# Fitting a minibinder to yeast YML079W

The site on YML079W, an uncharacterized protein from Saccharomyces cerevisiae, posed a problem of mixed chemistry. Phenylalanine rings and an isoleucine lay among acidic and basic side chains, so a binder had to cover greasy surface while accommodating charges that are costly to take out of water.

Target sequence: MSANVQEAANAAIEPASFVKVPMPEPPSSLQQLINDWQLIKHREGGYFKETDRSPYTMEVEKPVNGGSGNTEMVTRNQSTLIYYLLTPDSPIGKFHKNINRIIHILQRGKGQYVLVYPDGQVKSFKVGFDYKNGEVSQWVVPGGVFKASFLLPNEEFDNGFLISEVVVPGFDFEDHTFLKGEDELKHLVGPEKAAELAFLA

Starting minibinder, 93 residues: MSEKEKEEIKKYYKELAKISKENKNALKKFGKAIRTKSTTMYQIYDVLMSIPDDKDVEEIVKELQDRLKNLPKEELKELLKEMLKILKKLAKE

Folding the sequences together gives this model.
Amino acid sequence: MSANVQEAANAAIEPASFVKVPMPEPPSSLQQLINDWQLIKHREGGYFKETDRSPYTMEVEKPVNGGSGNTEMVTRNQSTLIYYLLTPDSPIGKFHKNINRIIHILQRGKGQYVLVYPDGQVKSFKVGFDYKNGEVSQWVVPGGVFKASFLLPNEEFDNGFLISEVVVPGFDFEDHTFLKGEDELKHLVGPEKAAELAFLA
Amino acid sequence: MSEKEKEEIKKYYKELAKISKENKNALKKFGKAIRTKSTTMYQIYDVLMSIPDDKDVEEIVKELQDRLKNLPKEELKELLKEMLKILKKLAKE
């Protein structure tokens, strides 16, 4: 898989019933994992745990608040690493973007990603280990690209979807932005595509 | 978990929420001070920073209770105490 995620991929977006109407509880095996790894709920959906934050730091240039064109130098950890998990009770990672690119690595299960580019282009690809049927197991989302994800049914991991995410420079709250609802989505992709993707906003 | 432990943790959440609304400078300095400490402490800080600015103290406490409920209570209590100690020191500077 190249550094640019799935330019040719265009998987159909057909969420399962538990994505549309989340279940009240995860399967017992996934609840056990959540407890054992002390995963916590993420505001965007799903569960996560930061497992590493590099003690080495770097200086990066960041736009000053207000969009004046000026920048400031800020300190970031060189890298951060998380586990991120979707489950039938929390099956959606809502649209958000990061200033920096994010490396994603599949651990177990199956899911689907939807990317919305600044020019309004939409790409979607399935995540899994079945490379012969177009599933990817590593992908990079460029900085400034909105991403969302949703869980795909799978027996191999009791309908779970577990990944690792590496951010370089490391994650900082200041670098993260949520999509601001369906109106922003309409402006990016037009009303028909926005209606199709609304469950991810 | 005992009712006493629940009340102690809730008290610490209230103190965190209050400082986060009243002293943004101390909160910013806190992020720098804990950069190389426990990843769990940074995770709690990150949850706190992810809560919208228009939330009041009670809403922030509720968010912390919900999002951190899977953490072991004894460890959580000790981490919150340490976080508050650092934050209160920074708030005096």

All structures and binding outcomes here were computational predictions, and none came from an assay. A script chose the changes and made each variant from the template, meaning the best design up to that point.

## 1. R67D

Arg67, in the binder's fourth helix, lay against target Lys41 and Arg43. With aspartate in its place, the variant probably performed worse than the template in predicted binding.

Asp67 touched target Lys41 and shared a backbone hydrogen bond with it, but did not reach Arg43. Binder Asp66 also lost its salt bridge to that lysine. Although an acid might seem suited to two basic neighbors, side-chain length may have mattered more.

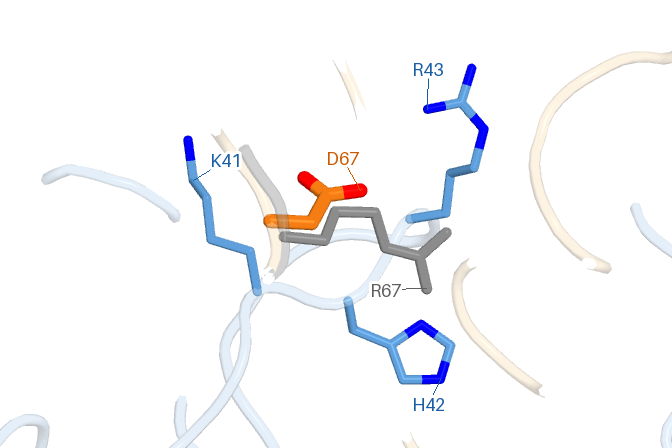
R67D beside target Lys41, His42 and Arg43, with the old side chain gray, the new one orange and target residues blue. Here and below, any dashes link polar atoms that lie close in one sampled model; the discussion ignores those that don't recur across predictions.

## 2. M49E

Met49, in the binder's third helix, rested on target Phe173. The change to glutamate was neutral for predicted binding, and the template stayed as it was.

Glu49 still met the ring, perhaps because its methylene groups supplied enough of the surface that methionine had offered.

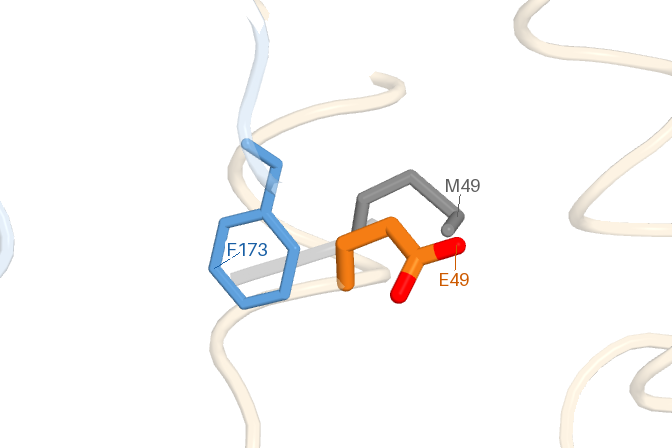
M49E next to target Phe173.

## 3. R35K

Arg35, in a binder loop, touched target Asn77. With lysine there, modelled affinity was preserved, and the change was not carried forward.

Lys35 formed a salt bridge with target Asp172 and a backbone hydrogen bond to Arg53, while sitting near the like charge of Arg76. Binder Tyr42 gained aromatic contacts, but Thr36 and Thr39 lost their partners. These gains and losses may have cancelled.

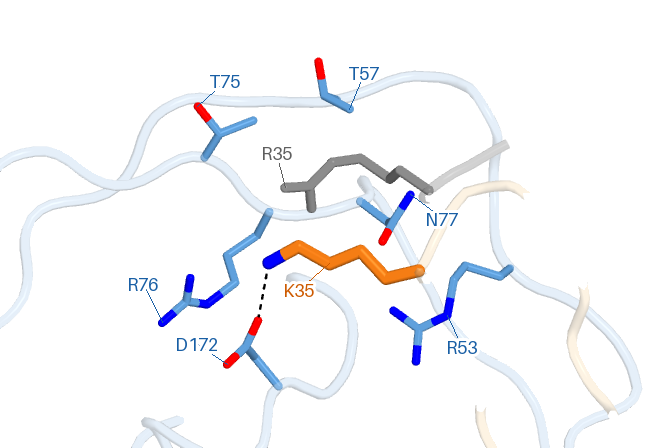
R35K among target Arg53, Arg76, Asn77 and Asp172.

## 4. M49K

Binder Met49, the partner of target Phe173, became lysine. In the predictions, this variant probably did worse against the target than the template.

Lys49 kept the ring contact, while binder Gln43 stopped packing against target Glu50 and binder Arg35 approached the like charge of target Arg53. The contacts did not clearly explain why lysine and glutamate fared differently.

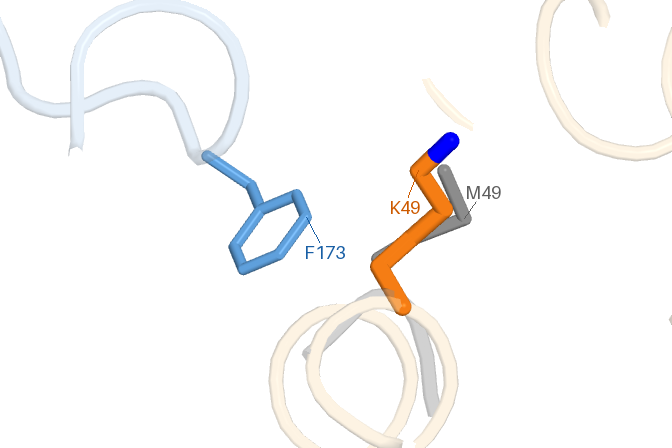
M49K next to target Phe173.

## 5. R35K and R67Y

Binder Arg35, which touched target Asn77, became lysine, and binder Arg67, which lay along target Lys41 and Arg43, became tyrosine. The pair was a loser for predicted binding.

The binder could not be placed reliably, leaving no new contacts to interpret. Since R35K alone had been neutral, tyrosine was the likelier cause.

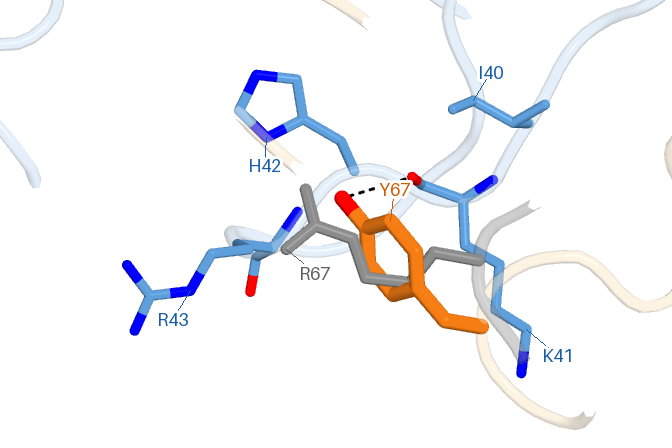
R67Y in the double variant, with target Ile40, Lys41, His42 and Arg43.

## 6. R67Y

Here the only change was tyrosine for binder Arg67, the neighbor of target Lys41 and Arg43. Computed affinity fell.

The binding pose was again uncertain, but R67Y evidently sufficed for a loss. A broad, rigid ring may have been unable to follow those two target side chains as flexible arginine did.

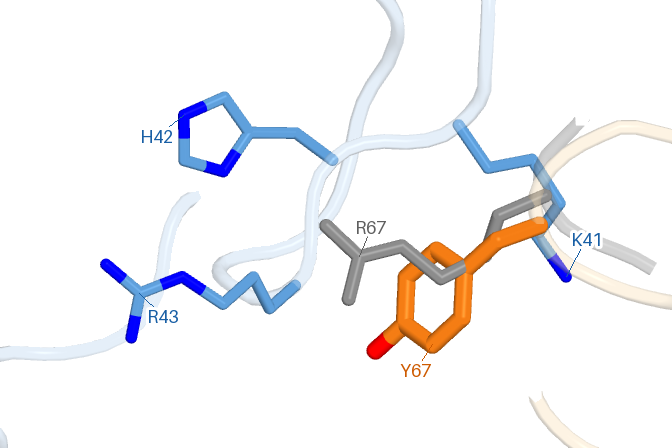
R67Y beside target Lys41, His42 and Arg43.

## 7. R67H

Histidine replaced binder Arg67 at the same contact with target Lys41 and Arg43. The variant was predicted to perform worse than the template.

No dependable pose emerged. Taken with aspartate and tyrosine, the result suggested that this position preferred a long, flexible chain to a short one or a ring.

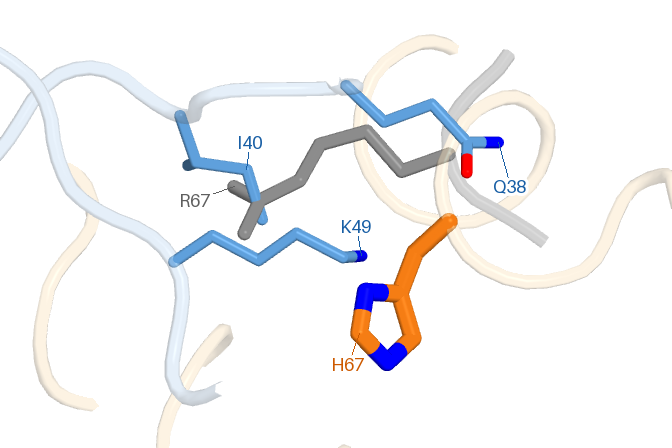
R67H with target Gln38, Ile40 and Lys49, the old binder laid onto the new pose.

## 8. Q43S

Gln43, in the binder's third helix, touched target Ile40, Phe48, Lys49 and Glu50 and hydrogen-bonded to the Glu50 backbone. The change to serine was a winner for predicted binding, and this variant became the template.

Ser43 touched only target Phe48, while binder Arg35 gained a salt bridge to target Asp172 and came near Arg76. Despite its many contacts, glutamine may have crowded the target strand, with a smaller residue letting the helix settle more comfortably.

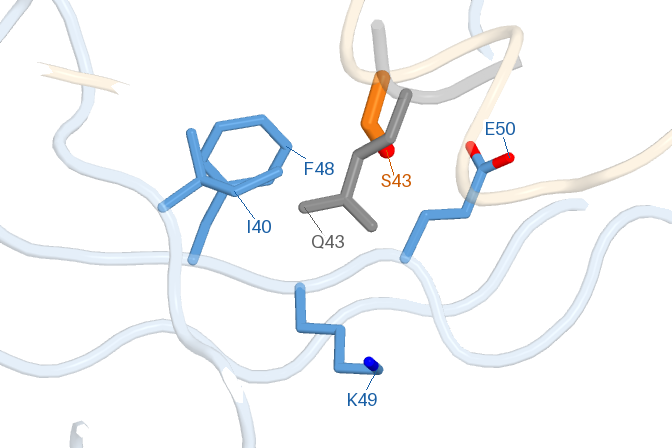
Q43S facing target Ile40, Phe48, Lys49 and Glu50.

## 9. Y42E, M49L and L68I

Three binder residues changed together: Tyr42, which leaned on target Arg53; Met49, on target Phe173; and Leu68, on target Ile40. Modelled affinity dropped steeply.

The complex had no trustworthy pose, and no change could be blamed alone. Losing the tyrosine ring was a plausible cost, as was putting a beta-branched isoleucine into the fourth helix.

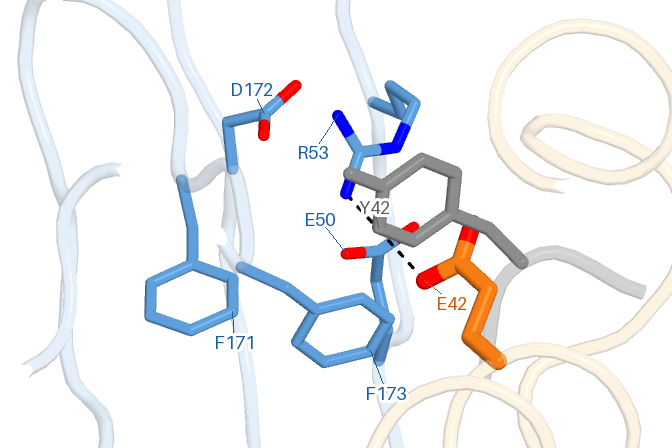
Y42E near target Glu50, Arg53, Phe171, Asp172 and Phe173.

## 10. T39S

In the current template, Thr39 of the third helix touched target Glu50, Asp52 and Arg53 and hydrogen-bonded to the Glu50 backbone. The serine variant outperformed the template in predicted binding and replaced it.

Ser39 hydrogen-bonded to target Glu50 and to the backbone of Arg53. One turn along, binder Tyr42 gained contact with target Phe171 and a hydrogen bond to the Phe173 backbone. Removing threonine's methyl group probably eased the fit while keeping a useful hydroxyl.

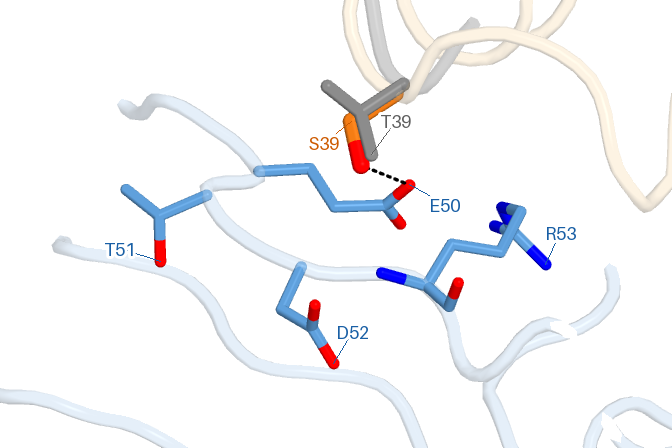
T39S along target Glu50, Thr51, Asp52 and Arg53.

## 11. S43K

Binder Ser43, which sat against target Phe48, became lysine. This was a heavy loser for predicted binding.

The binder's placement was unresolved. Serine had now beaten both glutamine and lysine, which suggested that space here was limited, whatever attraction target Glu50 might offer a positive charge.

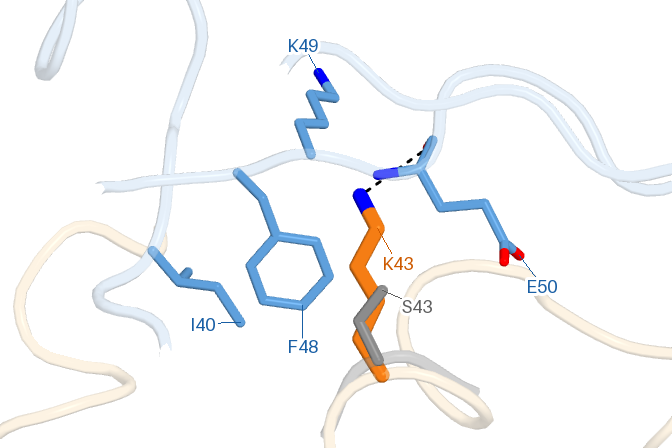
S43K facing target Ile40, Phe48, Lys49 and Glu50.

## 12. D46F and D54E

Asp46, in the binder's third helix, only grazed target Phe171 and Phe173, and Asp54, in a binder loop, had no lasting target contact. With phenylalanine at 46 and glutamate at 54, computed affinity climbed, and both changes entered the template.

Phe46 nestled among target His42, Phe48, Phe171, Phe173 and His176, and binder Ser50 reached target Phe178. Glu54 still had no steady partner. Exchanging a carboxylate for a ring in this aromatic patch was the likely benefit, although neither change was tested alone.

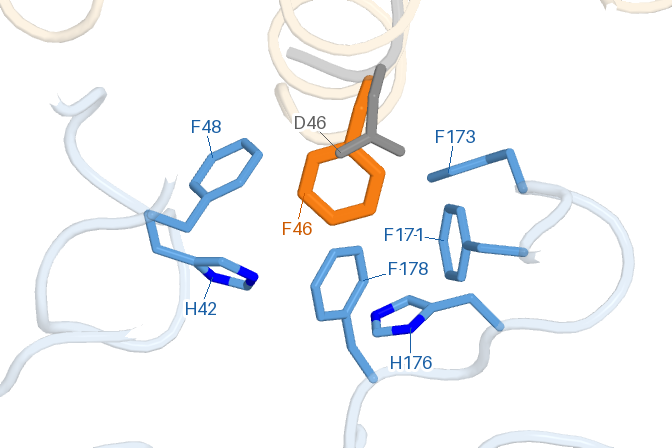
D46F among target His42, Phe48, Phe171, Phe173, His176 and Phe178.

## 13. K14R, D56S and R67M

Binder Lys14, in the first helix, and Asp56, in a loop, made no consistent target contact. Binder Arg67 lay against target Lys41 and Arg43, its backbone hydrogen-bonded to that of Lys41. The triple variant was predicted to perform better than the template, and all three changes were carried forward.

Met67 kept arginine's contacts, while Arg14 and Ser56 stayed off the interface. Binder Glu63 gained a salt bridge to target Arg43, and binder Lys69 no longer sat near target Lys41, though binder Lys55 approached the like charge of target Arg43. Methionine may have retained the reach of arginine without adding positive charge to a basic patch, but its share of the gain was not isolated.

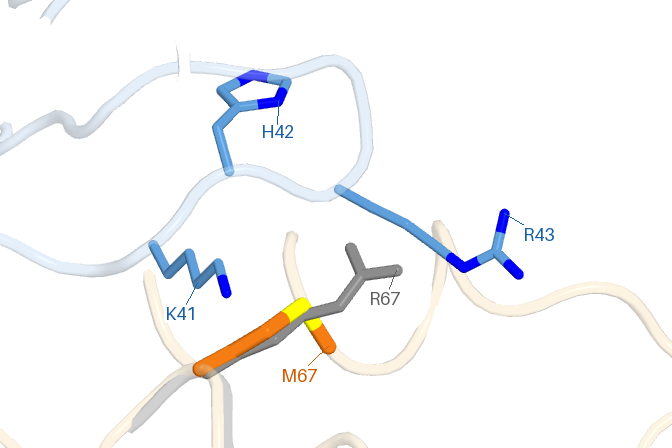
R67M beside target Lys41, His42 and Arg43.

## 14. T36L, S39Y and D66E

Binder Thr36 touched target Pro55 from a loop, binder Ser39 hydrogen-bonded to target Glu50 and Arg53, and binder Asp66 formed a salt bridge with target Lys41. Changing them to leucine, tyrosine and glutamate made a loser by a wide margin in predicted binding.

The binder shifted on the target. Leu36 met target Thr75 and Arg76, while Tyr39 lost serine's hydrogen bonds and lay against target Phe48, Glu50, Phe171 and Phe173. Glu66 kept the salt bridge. Bulk at position 39 could have forced the move, though the other changes may have contributed.

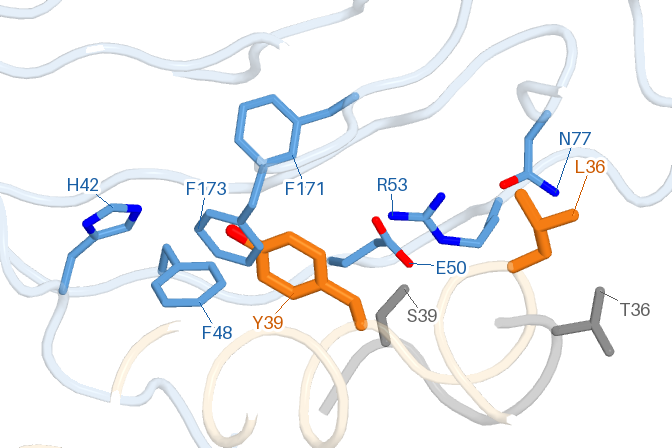
S39Y and T36L with target Phe48, Glu50, Arg53, Asn77, Phe171 and Phe173, the old binder laid onto the new pose.

## 15. S39T and M67R

Two binder positions returned to their starting residues: Ser39, hydrogen-bonded to target Glu50 and Arg53, and Met67, lying along target Lys41 and Arg43. Modelled affinity declined.

Thr39 resumed its earlier contacts and lacked the hydrogen bond to target Arg53. Arg67 matched methionine's contacts, but binder Lys69 again sat near target Lys41. The result agreed with the earlier preference for serine, without showing separately what arginine cost.

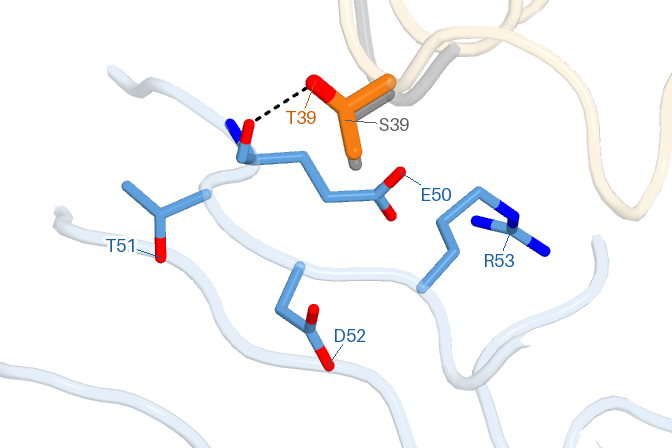
S39T along target Glu50, Thr51, Asp52 and Arg53.

## 16. K28I and L68F

Lys28, in the binder's second helix, brushed target Glu174, and Leu68, in its fourth, rested on target Ile40. With isoleucine and phenylalanine in their places, the variant was predicted to perform far worse than the template.

Ile28 had no stable contact, and Phe68 still met target Ile40. Some packing was gained elsewhere, but binder Ser39, Phe46 and Val47 lost their respective links to target Arg53, His42 and Phe48. The larger ring may have disturbed the seating of the third helix, although K28I could not be excluded.

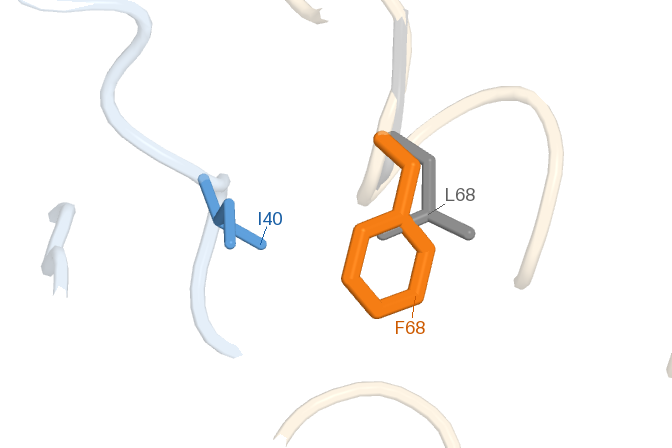
L68F next to target Ile40.

## 17. P52W and N70T

Both changes fell in binder loops, where Pro52 touched target Arg43, and Asn70 touched target Gln38 and hydrogen-bonded to the Leu39 backbone. The pair was a large loser for predicted binding.

Trp52 found no steady partner, whereas Thr70 kept asparagine's contacts. Binder Arg35 also lost interactions with target Thr75, Arg76 and Asn77. Proline restricts the backbone, so its removal may have loosened the loop, but the two changes were not separated.

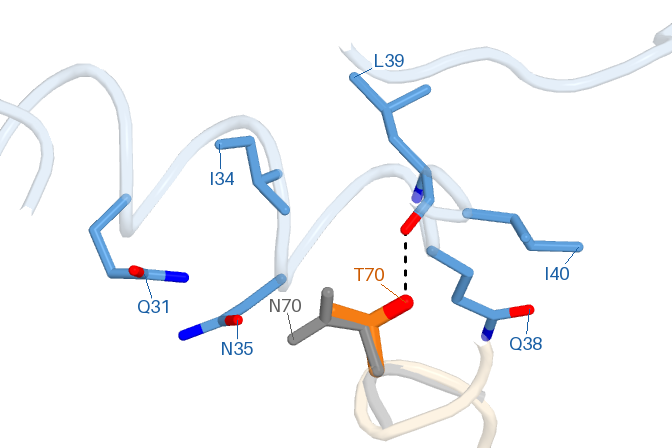
N70T near target Ile34, Asn35, Gln38, Leu39 and Ile40.

## The resulting design

The best design was variant 13, which carried K14R, T39S, Q43S, D46F, D54E, D56S and R67M. It was predicted to bind far better than the start, and its interface was modelled with confidence.

Final sequence: MSEKEKEEIKKYYRELAKISKENKNALKKFGKAIRTKSSTMYSIYFVLMSIPDEKSVEEIVKELQDMLKNLPKEELKELLKEMLKILKKLAKE

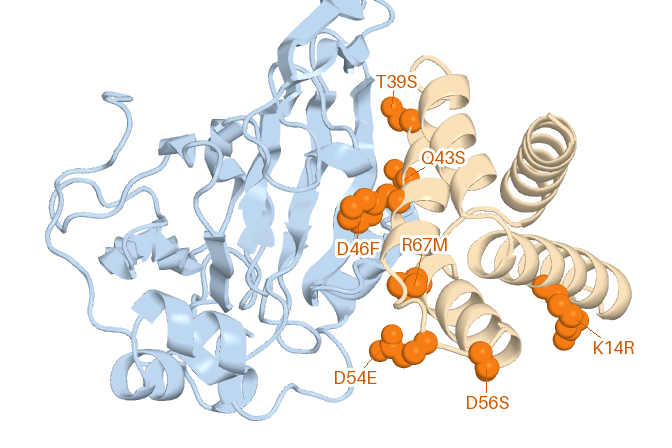
The whole final complex, with the target pale blue, the binder pale orange and side chains that differ from the start as orange spheres.

## What this target wants from a binder

The predictions favored a third helix with small residues facing the target strand and a ring facing the aromatic patch. Serine was preferred at binder positions 39 and 43, each supported by a single change. Binder Phe46 lay among target His42, Phe48, Phe171 and Phe173, with binder Tyr42 and Met49 covering more of that patch, though its support came from a paired change.

Along the target stretch from Ile40 to Arg43, the favored binder had Leu68 on the isoleucine and acids at 63 and 66 paired with the basic side chains. Binder position 67 appeared to need a long, flexible chain, with neutral methionine in the best combination. In the binder's loops, Arg35 paired with target Asp172, Pro52 rested on target Arg43, and Asn70 bonded to the backbone of target Leu39. The starting design tolerated lysine at 35 or glutamate at 49.

The predictions disfavored long side chains at binder position 43, threonine at 39 and rings at 67, and probably also aspartate at 67 and lysine at 49. Large rings at 39, 52 or 68 and the loss of Tyr42 also warranted caution, although each appeared only alongside other changes in a variant predicted to bind far worse.